User: How can a nanobody grip a surface where acidic side chains and exposed backbone lie among hydrophobic patches? The target is an SH3 domain-containing protein from Mannheimia.

Target: MKLKITVDHKGEGAFPLFKQGSKIHLGKECDRYPNWFSCEIAGYTTYVPRHFVAQGKLLCDYNPTELAVKKDEIVNLIELCYGWAIVERDKDVGWLPCDILISNI

Starting nanobody: QVQLQESGGGSVQAGGSLTLSCAASGYTLTYRTMGWFRQAPGKENEGVAAISYLGSLITYADSVKGRFTISRDNAKDTVYLRMNSLKPEDTAIYYCASWYSYDLDPERVDYWGQGTQVTVSS

Folding the sequences together gives this model.
């Protein structure tokens, strides 16, 4: 499914791939995005979906890096997760909030 | 590089069932869509089923809806295709595939398996 970007998005820079089973410490739930929690993992501070974590460990491989995009760019949908999407643009993969995405028929 | 190996193909009578498996190895499958395509002799390659990394997006070709079920086990890096109520028209080489986008489009596939034959007799 192709999606169009409605607003420029820069993201918070790059993170490494965090592996399934990595120790992770959850903080507070995000005010703007329910089911997303602040966390500390491998010396990084970022956000994680609630269902990716159990008993202080990641349940799947996770890279929280957001894709940098400009208005009117086209991306391909990969995944949906609690008001965010994983998208692809020319083999670049990253997260975007669904709030800035519309269907591109 | 990702390498994909299919198994579970074979011959079955119409109305029968088979389950295909595809084991992936090599680099991580994080965020990759996995799926199945098929090609019968003299026919174009067609998408059969796809499942997203977390399973939030699942799609089937209209010709297999209600008969085939795709699933994946990320702990084993394996995707499955359970095929029930098989018809002679399902006879094809079935290819496991890996790509990023949700769409069932063979031109978007990054990695192909070697293929496994499924033959359905009348």
């Amino acid at each position: 499914m192709k999606l169009k970007i409605t607003v420029d998005h820069k993201g918070e820079g790059a993170f490494p791939l965090f592996k399934q089973g990595s120790k992770i410490h959850l903080g507070k739930e995000c005010d703007r995005y329910p089911n997303w929690f602040s966390c500390e993992i491998a010396g990084y501070t970022t956000y994680v979906p609630r269902h990716f974590v159990a008993q202080g460990k990641l349940l799947c491989d996770y890279n929280p890096t957001e894709l940098a995009v400009k208005k009117d760019e086209i991306v391909n949908l990969i995944e949906l997760c609690y008001g965010w999407a994983i998208v692809e643009r020319d083999k670049d993969v990253g997260w975007l909030p669904c709030d800035i995405l519309i269907s591109n028929i | 590089q990702v390498q994909l190996q299919e198994s579970g193909g074979g011959s079955v009578q119409a109305g029968g069932s088979l389950t295909l498996s595809c084991a992936a190895s090599g680099y991580t499958l994080t965020y990759r869509t996995m799926g199945w395509f098929r090609q019968a002799p003299g026919k174009e390659n067609e998408g059969v089923a796809a499942i997203s990394y977390l399973g939030s997006l699942i799609t089937y070709a209209d010709s297999v809806k209600g008969r085939f079920t795709i699933s994946r086990d990320n702990a084993k890096d394996t995707v499955y295709l359970r095929m029930n109520s098989l018809k002679p028209e399902d006879t094809a080489i079935y290819y496991c595939a890996s790509w990023y986008s949700y769409d069932l489009d063979p031109e978007r596939v990054d990695y192909w398996g070697q293929g496994t034959q499924v033959t359905v007799s009348s």

Expert: It must cover the nonpolar surface while giving polar groups partners. Initially, CDR1 lies by the target's D61 loop, CDR2 surrounds target E79, and CDR3 pairs with the strand at target L77. Numbering is sequential along each chain, not an antibody scheme. All structures here are modelled, and every outcome is a prediction drawn from them, not a measurement.

User: What does Y102F do in CDR3?

Expert: It gives a predicted gain and becomes the working design. The backbone pairing with target L77 persists, and the ring, without its hydroxyl, now rests against target I78. That nonpolar contact may outweigh the hydrogen bonds lost elsewhere.

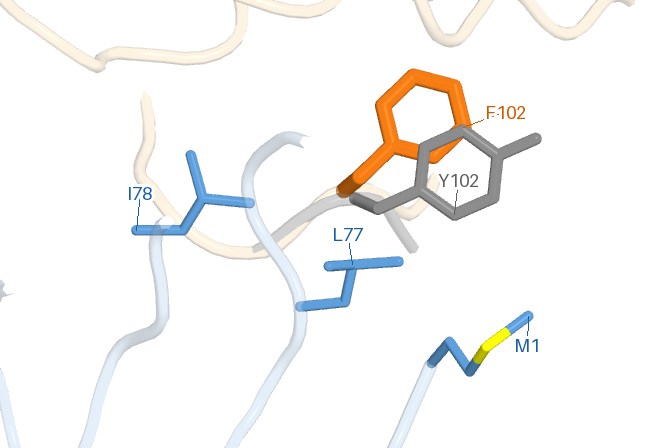
Y102F, with the old side chain gray, the new one orange, and target M1, L77 and I78 blue. Here and below, any dashes link polar atoms that lie close in one sampled model; the text follows the consensus of the predictions, so the two can differ.

User: And adding Y27F, Y53W and Y100R?

Expert: The combination is predicted to be advantageous and is carried forward. In CDR2, W53 trades tyrosine's hydrogen bond to the target D61 backbone for packing against target F52, C60 and I86. In CDR3, R100 makes a salt bridge with target E88, which tyrosine only leaned on. Binder position 27 has no lasting contact either way. Burial and charge pairing plausibly both help, though this variant cannot separate them.

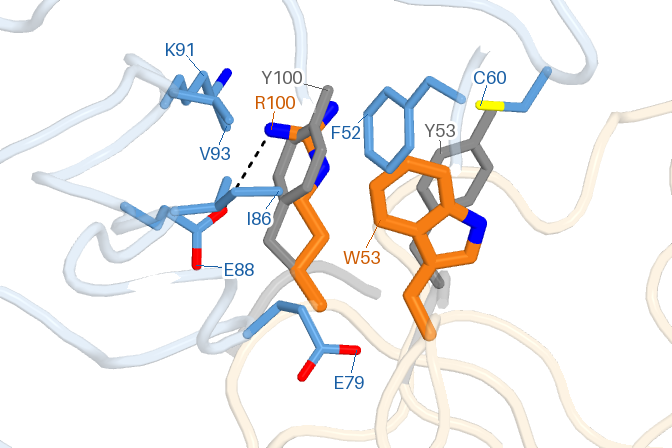
Y100R and Y53W with target F52, C60, I86 and E88.

User: What about D105E?

Expert: It is predicted to be tolerated, with essentially no change, so the working design keeps D105. Neither acid engages the target steadily from this CDR3 position.

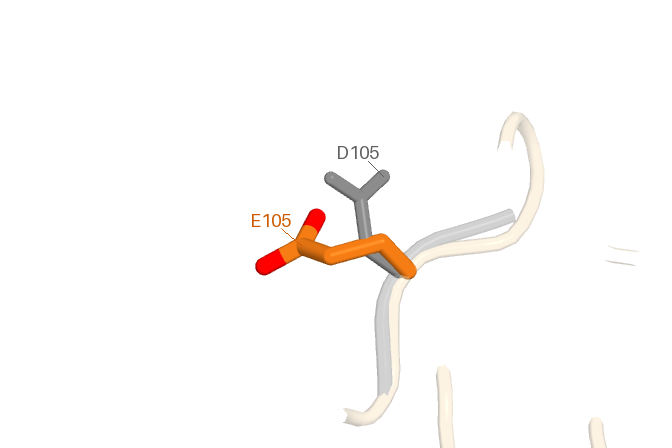
D105E, with no target residue near enough to draw.

User: How do T30S, S101T and P106V fare?

Expert: They bring a predicted gain and join the working design. In CDR1, S30 keeps threonine's contact with target D61 and adds a hydrogen bond to its backbone, while binder T28 also bonds to that aspartate. In CDR3, T101 extends serine's packing from target N76 to E88. Binder position 106 stays uninvolved. No single replacement can take the credit.

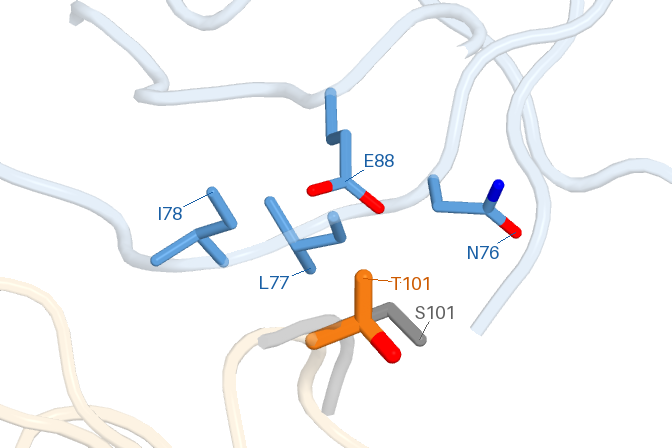
S101T with target N76, L77, I78 and E88.

User: Suppose that design takes S30R.

Expert: A predicted loss follows. Arginine touches target D61 but forms no salt bridge, and the hydrogen bonds from binder positions 30 and 28 disappear. Fit seems to matter more here than opposite charge.

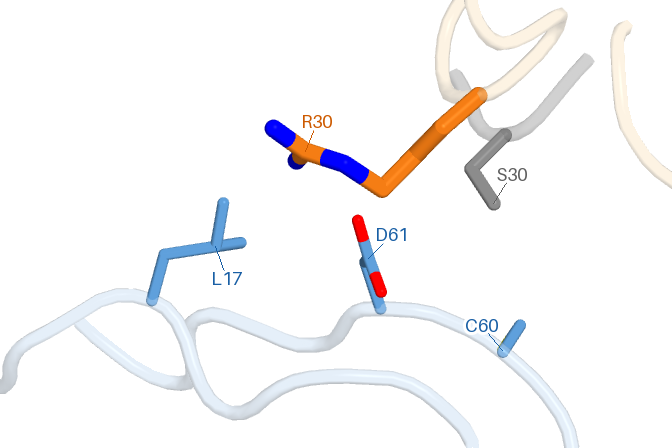
S30R with target L17, C60 and D61.

User: What happens with L54Y, S56G and F102Y?

Expert: This variant is predicted to be severely damaging. In CDR2, Y54 leaves target C81 and reaches C60 and I86, perhaps crowding binder W53, which loses target F52. Glycine removes serine's side-chain bonds to target E79 and the L80 backbone. Binder Y102 retains the pairing with target L77.

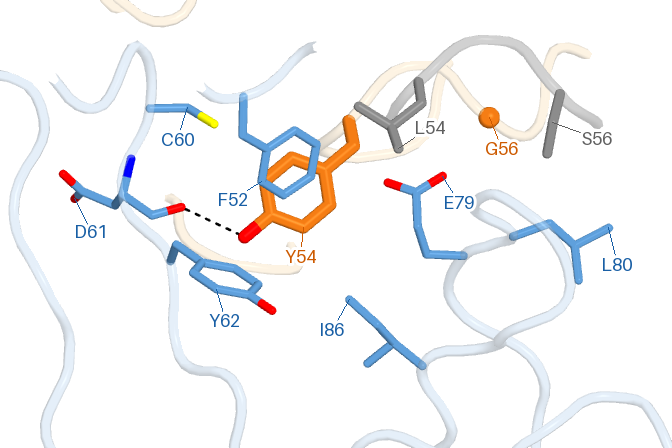
L54Y and S56G with target F52, C60, E79, L80 and I86.

User: And L54Y alongside T28M and F102K?

Expert: The predicted loss is large. Binder Y54 again spreads onto the patch used by W53, which loses target F52 and I86, suggesting competition between the rings. Methionine gives up threonine's hydrogen bond to target D61, and binder K102 keeps the backbone pairing with target L77 but not M1.

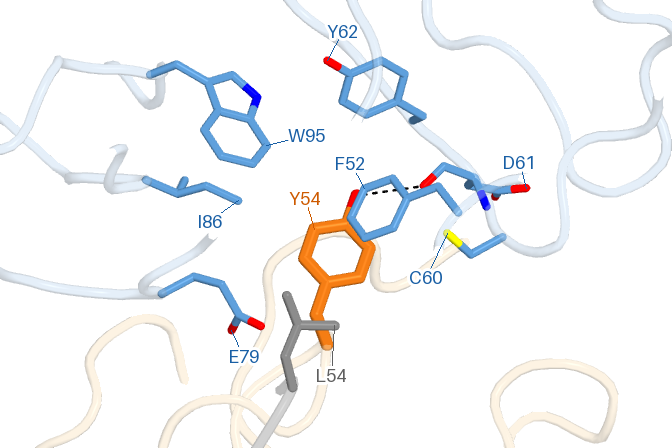
L54Y with target F52, C60, D61, E79 and I86.

User: What does L54G do alone?

Expert: It is predicted to be strongly damaging. The backbone bond to target E79 survives, but leucine's packing against target F52, E79 and C81 vanishes. Backbone bonding apparently cannot substitute for covering that surface.

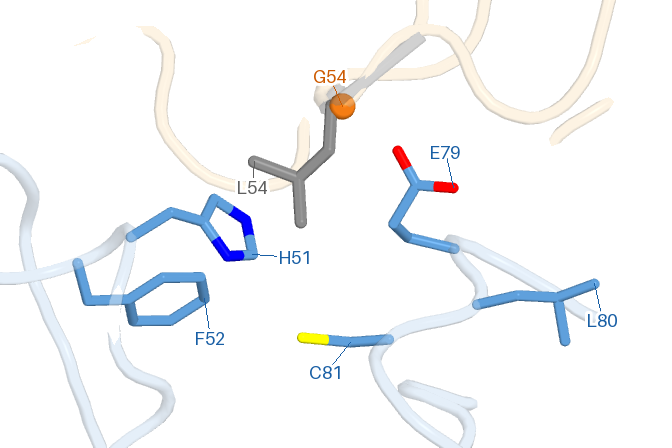
L54G with target F52, E79 and C81.

User: And L54F?

Expert: That is a predicted loss. The ring keeps target F52 and E79 and reaches H51 and C60, but leaves C81. Hydrophobicity alone seems insufficient, since a flat ring fills space differently from a branched chain.

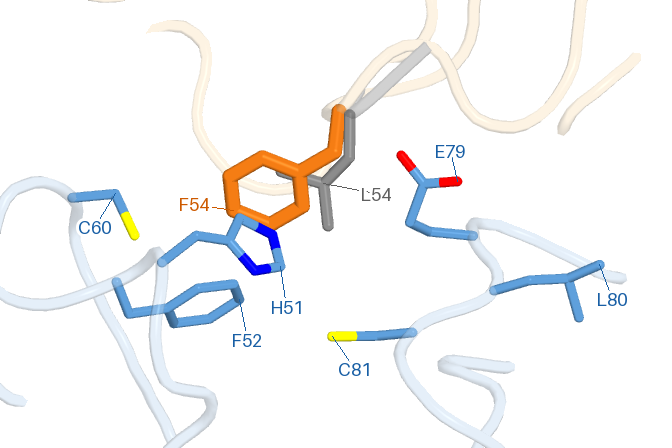
L54F with target H51, F52, C60, E79 and C81.

User: How about S30T, S56Y and F102Y?

Expert: Together they produce a large predicted loss. Binder T30 lacks serine's bond to the target D61 backbone, and binder Y56 merely lies against target E79, dropping the bonds to it and to L80. Binder Y102 preserves its backbone pairing, so the lost serines are the likelier causes.

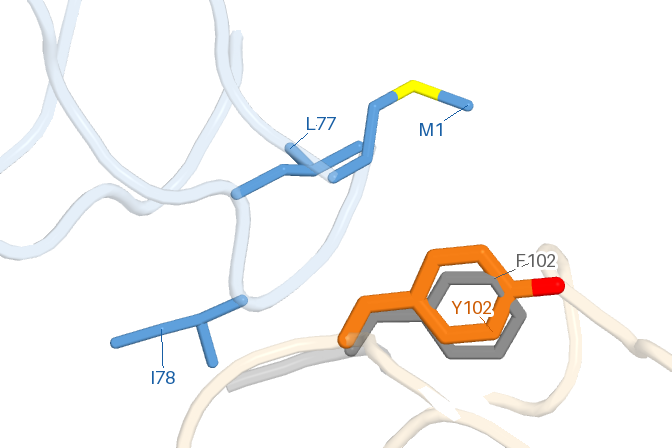
F102Y with target M1, L77 and I78.

User: What comes of Y31H, S52Y and S56K?

Expert: They are predicted to be very damaging. In the working design, Y31 sits against target Y62, I86 and V93, while both serines bond to target E79. The variant cannot be placed reliably on the target, so no new contacts are available to explain the result.

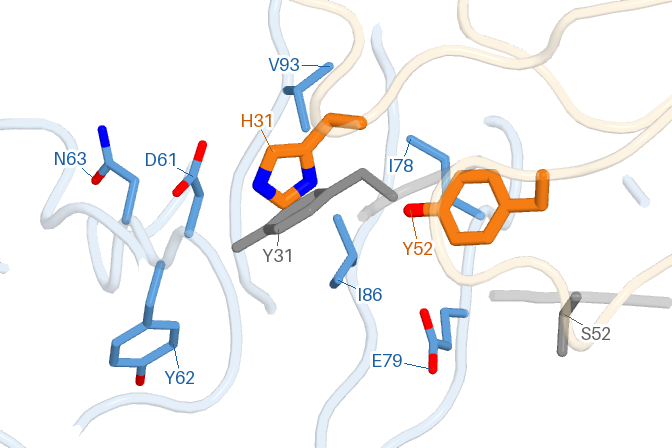
Y31H and S52Y with target Y62, N63, E79, I86 and V93.

User: And Y31N, L54I and T101D?

Expert: A large predicted loss results. Binder N31 retains target I86 but loses Y62, V93 and the bond to the N63 backbone. Binder D101 puts a negative charge near target E88, where threonine packed, probably causing repulsion. Binder I54 keeps leucine's contacts.

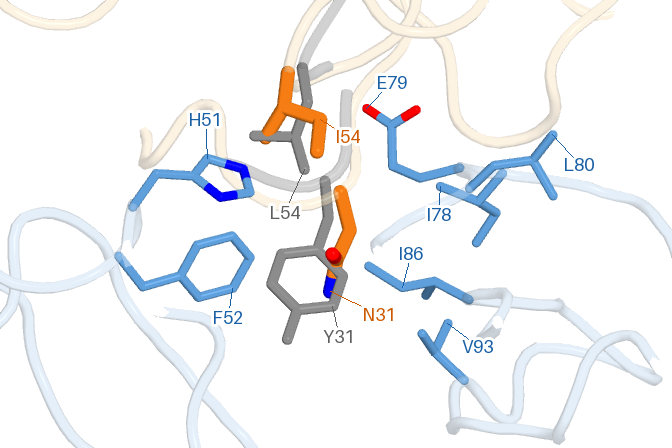
L54I and Y31N with target F52, E79, I86 and V93.

User: What of S30V, T101S and R108K?

Expert: This set is predicted to be damaging. Valine has no hydroxyl for the target D61 backbone, and binder S101 no longer reaches target E88. Binder K108 avoids arginine's closeness to the like-charged target K2, but any relief appears too small to compensate.

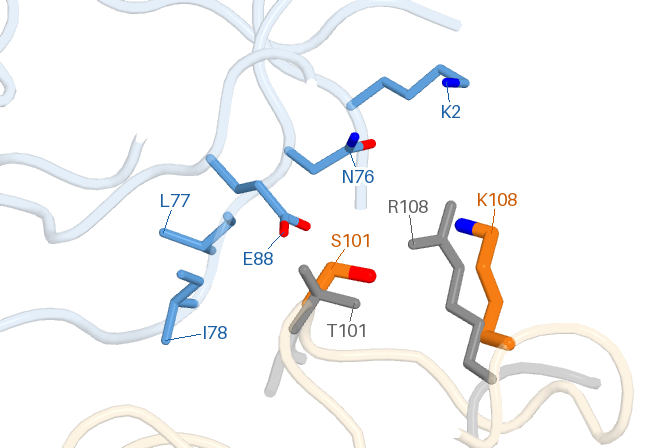
T101S and R108K with target K2, N76 and E88.

User: Suppose W53Y, R100Y and F102Y restore those starting tyrosines.

Expert: The variant shows a large predicted loss. Binder Y53 bonds to the target D61 backbone but gives up target F52 and I86. Binder Y100 keeps the packing without the salt bridge to target E88, and binder Y102 loses its pairing with target M1.

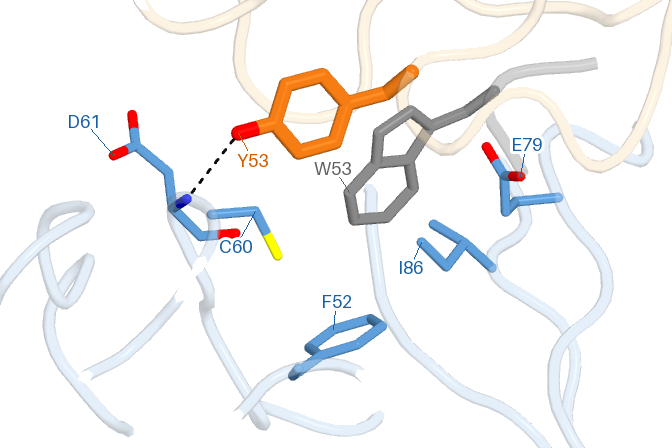
W53Y with target F52, C60, D61, E79 and I86.

User: How do S30K, L54S and T101H compare?

Expert: They are predicted to be heavily damaging. Binder K30 only grazes target C60 and D61, losing serine's bond. Binder S54 adds a hydrogen bond to target E79 but abandons F52 and C81, while binder H101 bonds to target E88. The new polar contacts seemingly cannot repay what is removed.

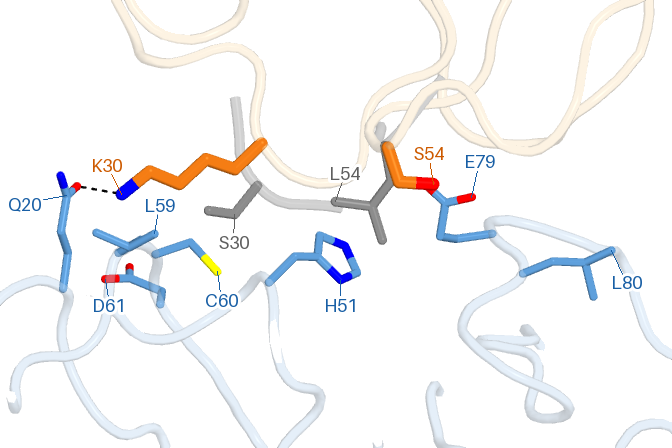
L54S and S30K with target C60, D61, E79 and L80.

User: What about W53Y by itself?

Expert: It gives a predicted loss. Tyrosine holds target C60 and the backbone bond to E79 but misses F52 and I86. This isolates a contribution from tryptophan, probably because its larger ring system spans the patch.

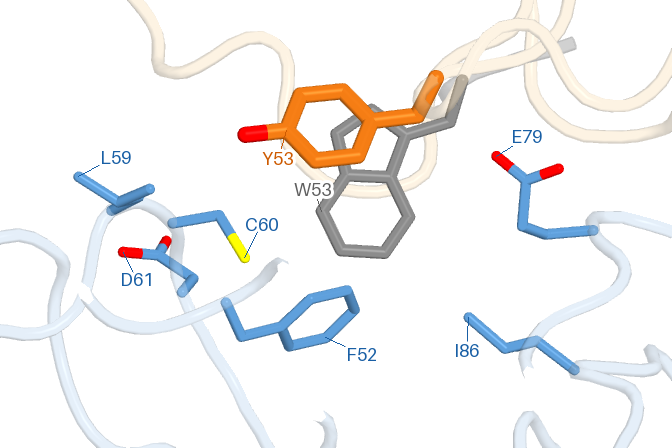
W53Y with target F52, C60, E79 and I86.

User: And T101Y?

Expert: The replacement is predicted to be damaging. Tyrosine keeps threonine's contacts with target N76 and E88 and adds a hydrogen bond to the latter, so local contacts do not explain it. Its bulk may shift the binder, as S30, Y31 and R100 each lose contacts.

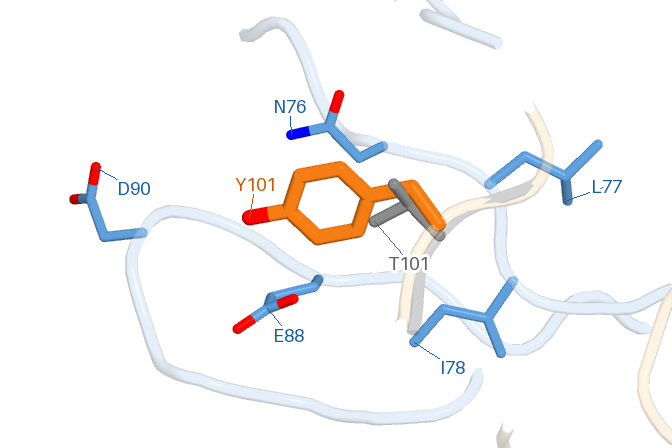
T101Y with target N76, I78, E88 and D90.

User: What does L54I do alone?

Expert: It is predicted to be tolerated, about level with the working design, which keeps leucine. Isoleucine covers the same target residues, F52, E79 and C81. The earlier loss with Y31N and T101D therefore probably comes from one or both of those replacements.

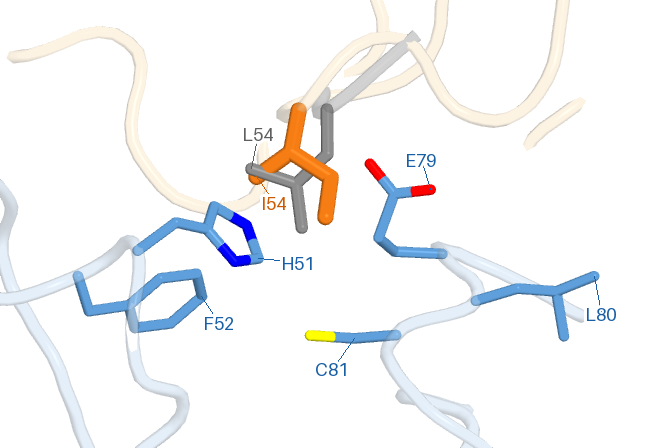
L54I with target F52, E79 and C81.

User: And T28S, R100D and T101I?

Expert: Here the predicted loss is large. Binder D100 loses arginine's salt bridge to target E88 and its packing against I78 and V93. Binder I101 moves onto that hydrophobic pair, leaving target N76 and E88, and binder S28 only brushes target D61, where threonine made a hydrogen bond. The charge reversal is a plausible cause, though not isolated.

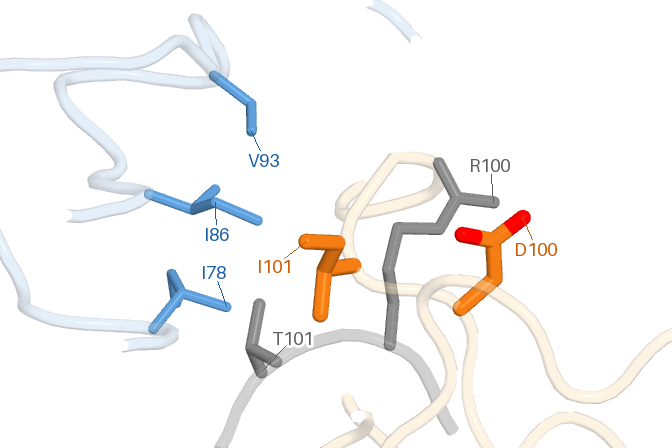
T101I and R100D with target I78, I86 and V93, the old binder laid onto the new pose.

User: Which design comes out best overall?

Expert: The working design carrying Y27F, T30S, Y53W, Y100R, S101T, Y102F and P106V, a large predicted gain over the start.

Its sequence: QVQLQESGGGSVQAGGSLTLSCAASGFTLSYRTMGWFRQAPGKENEGVAAISWLGSLITYADSVKGRFTISRDNAKDTVYLRMNSLKPEDTAIYYCASWRTFDLDVERVDYWGQGTQVTVSS

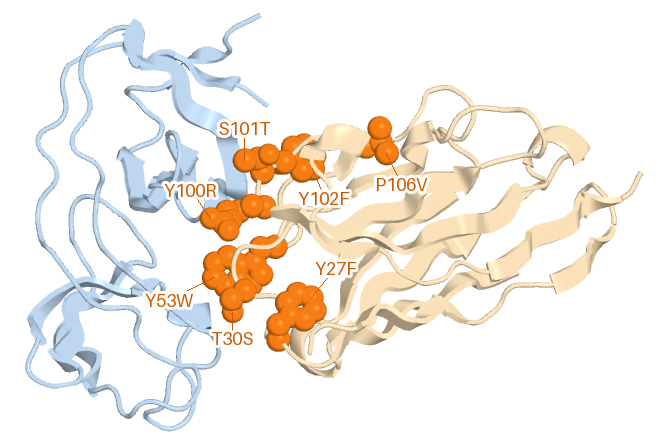
The final complex, with the target pale blue, the binder pale orange, and side chains that differ from the start as orange spheres.

User: What does this target want from a binder?

Expert: The predictions favor closely fitted hydrophobic side chains bordered by small hydrogen-bonding ones. In CDR2, that means tryptophan at 53 across target F52, C60 and I86, leucine or isoleucine at 54, and serines at 52 and 56 around target E79. In CDR1, they favor T28 and S30 bonding to target D61, with Y31 covering target Y62, I86 and V93. In CDR3, they favor R100 opposite target E88, a compact threonine at 101, and phenylalanine at 102, whose backbone pairs with target L77.

Single replacements argue against arginine at binder position 30, glycine or phenylalanine at 54, and tyrosine at 53, 101 or 102. Combined replacements suggest, less directly, avoiding acids near target E88, a smaller residue at binder position 31, and bulky substitutes for the serines that meet target E79.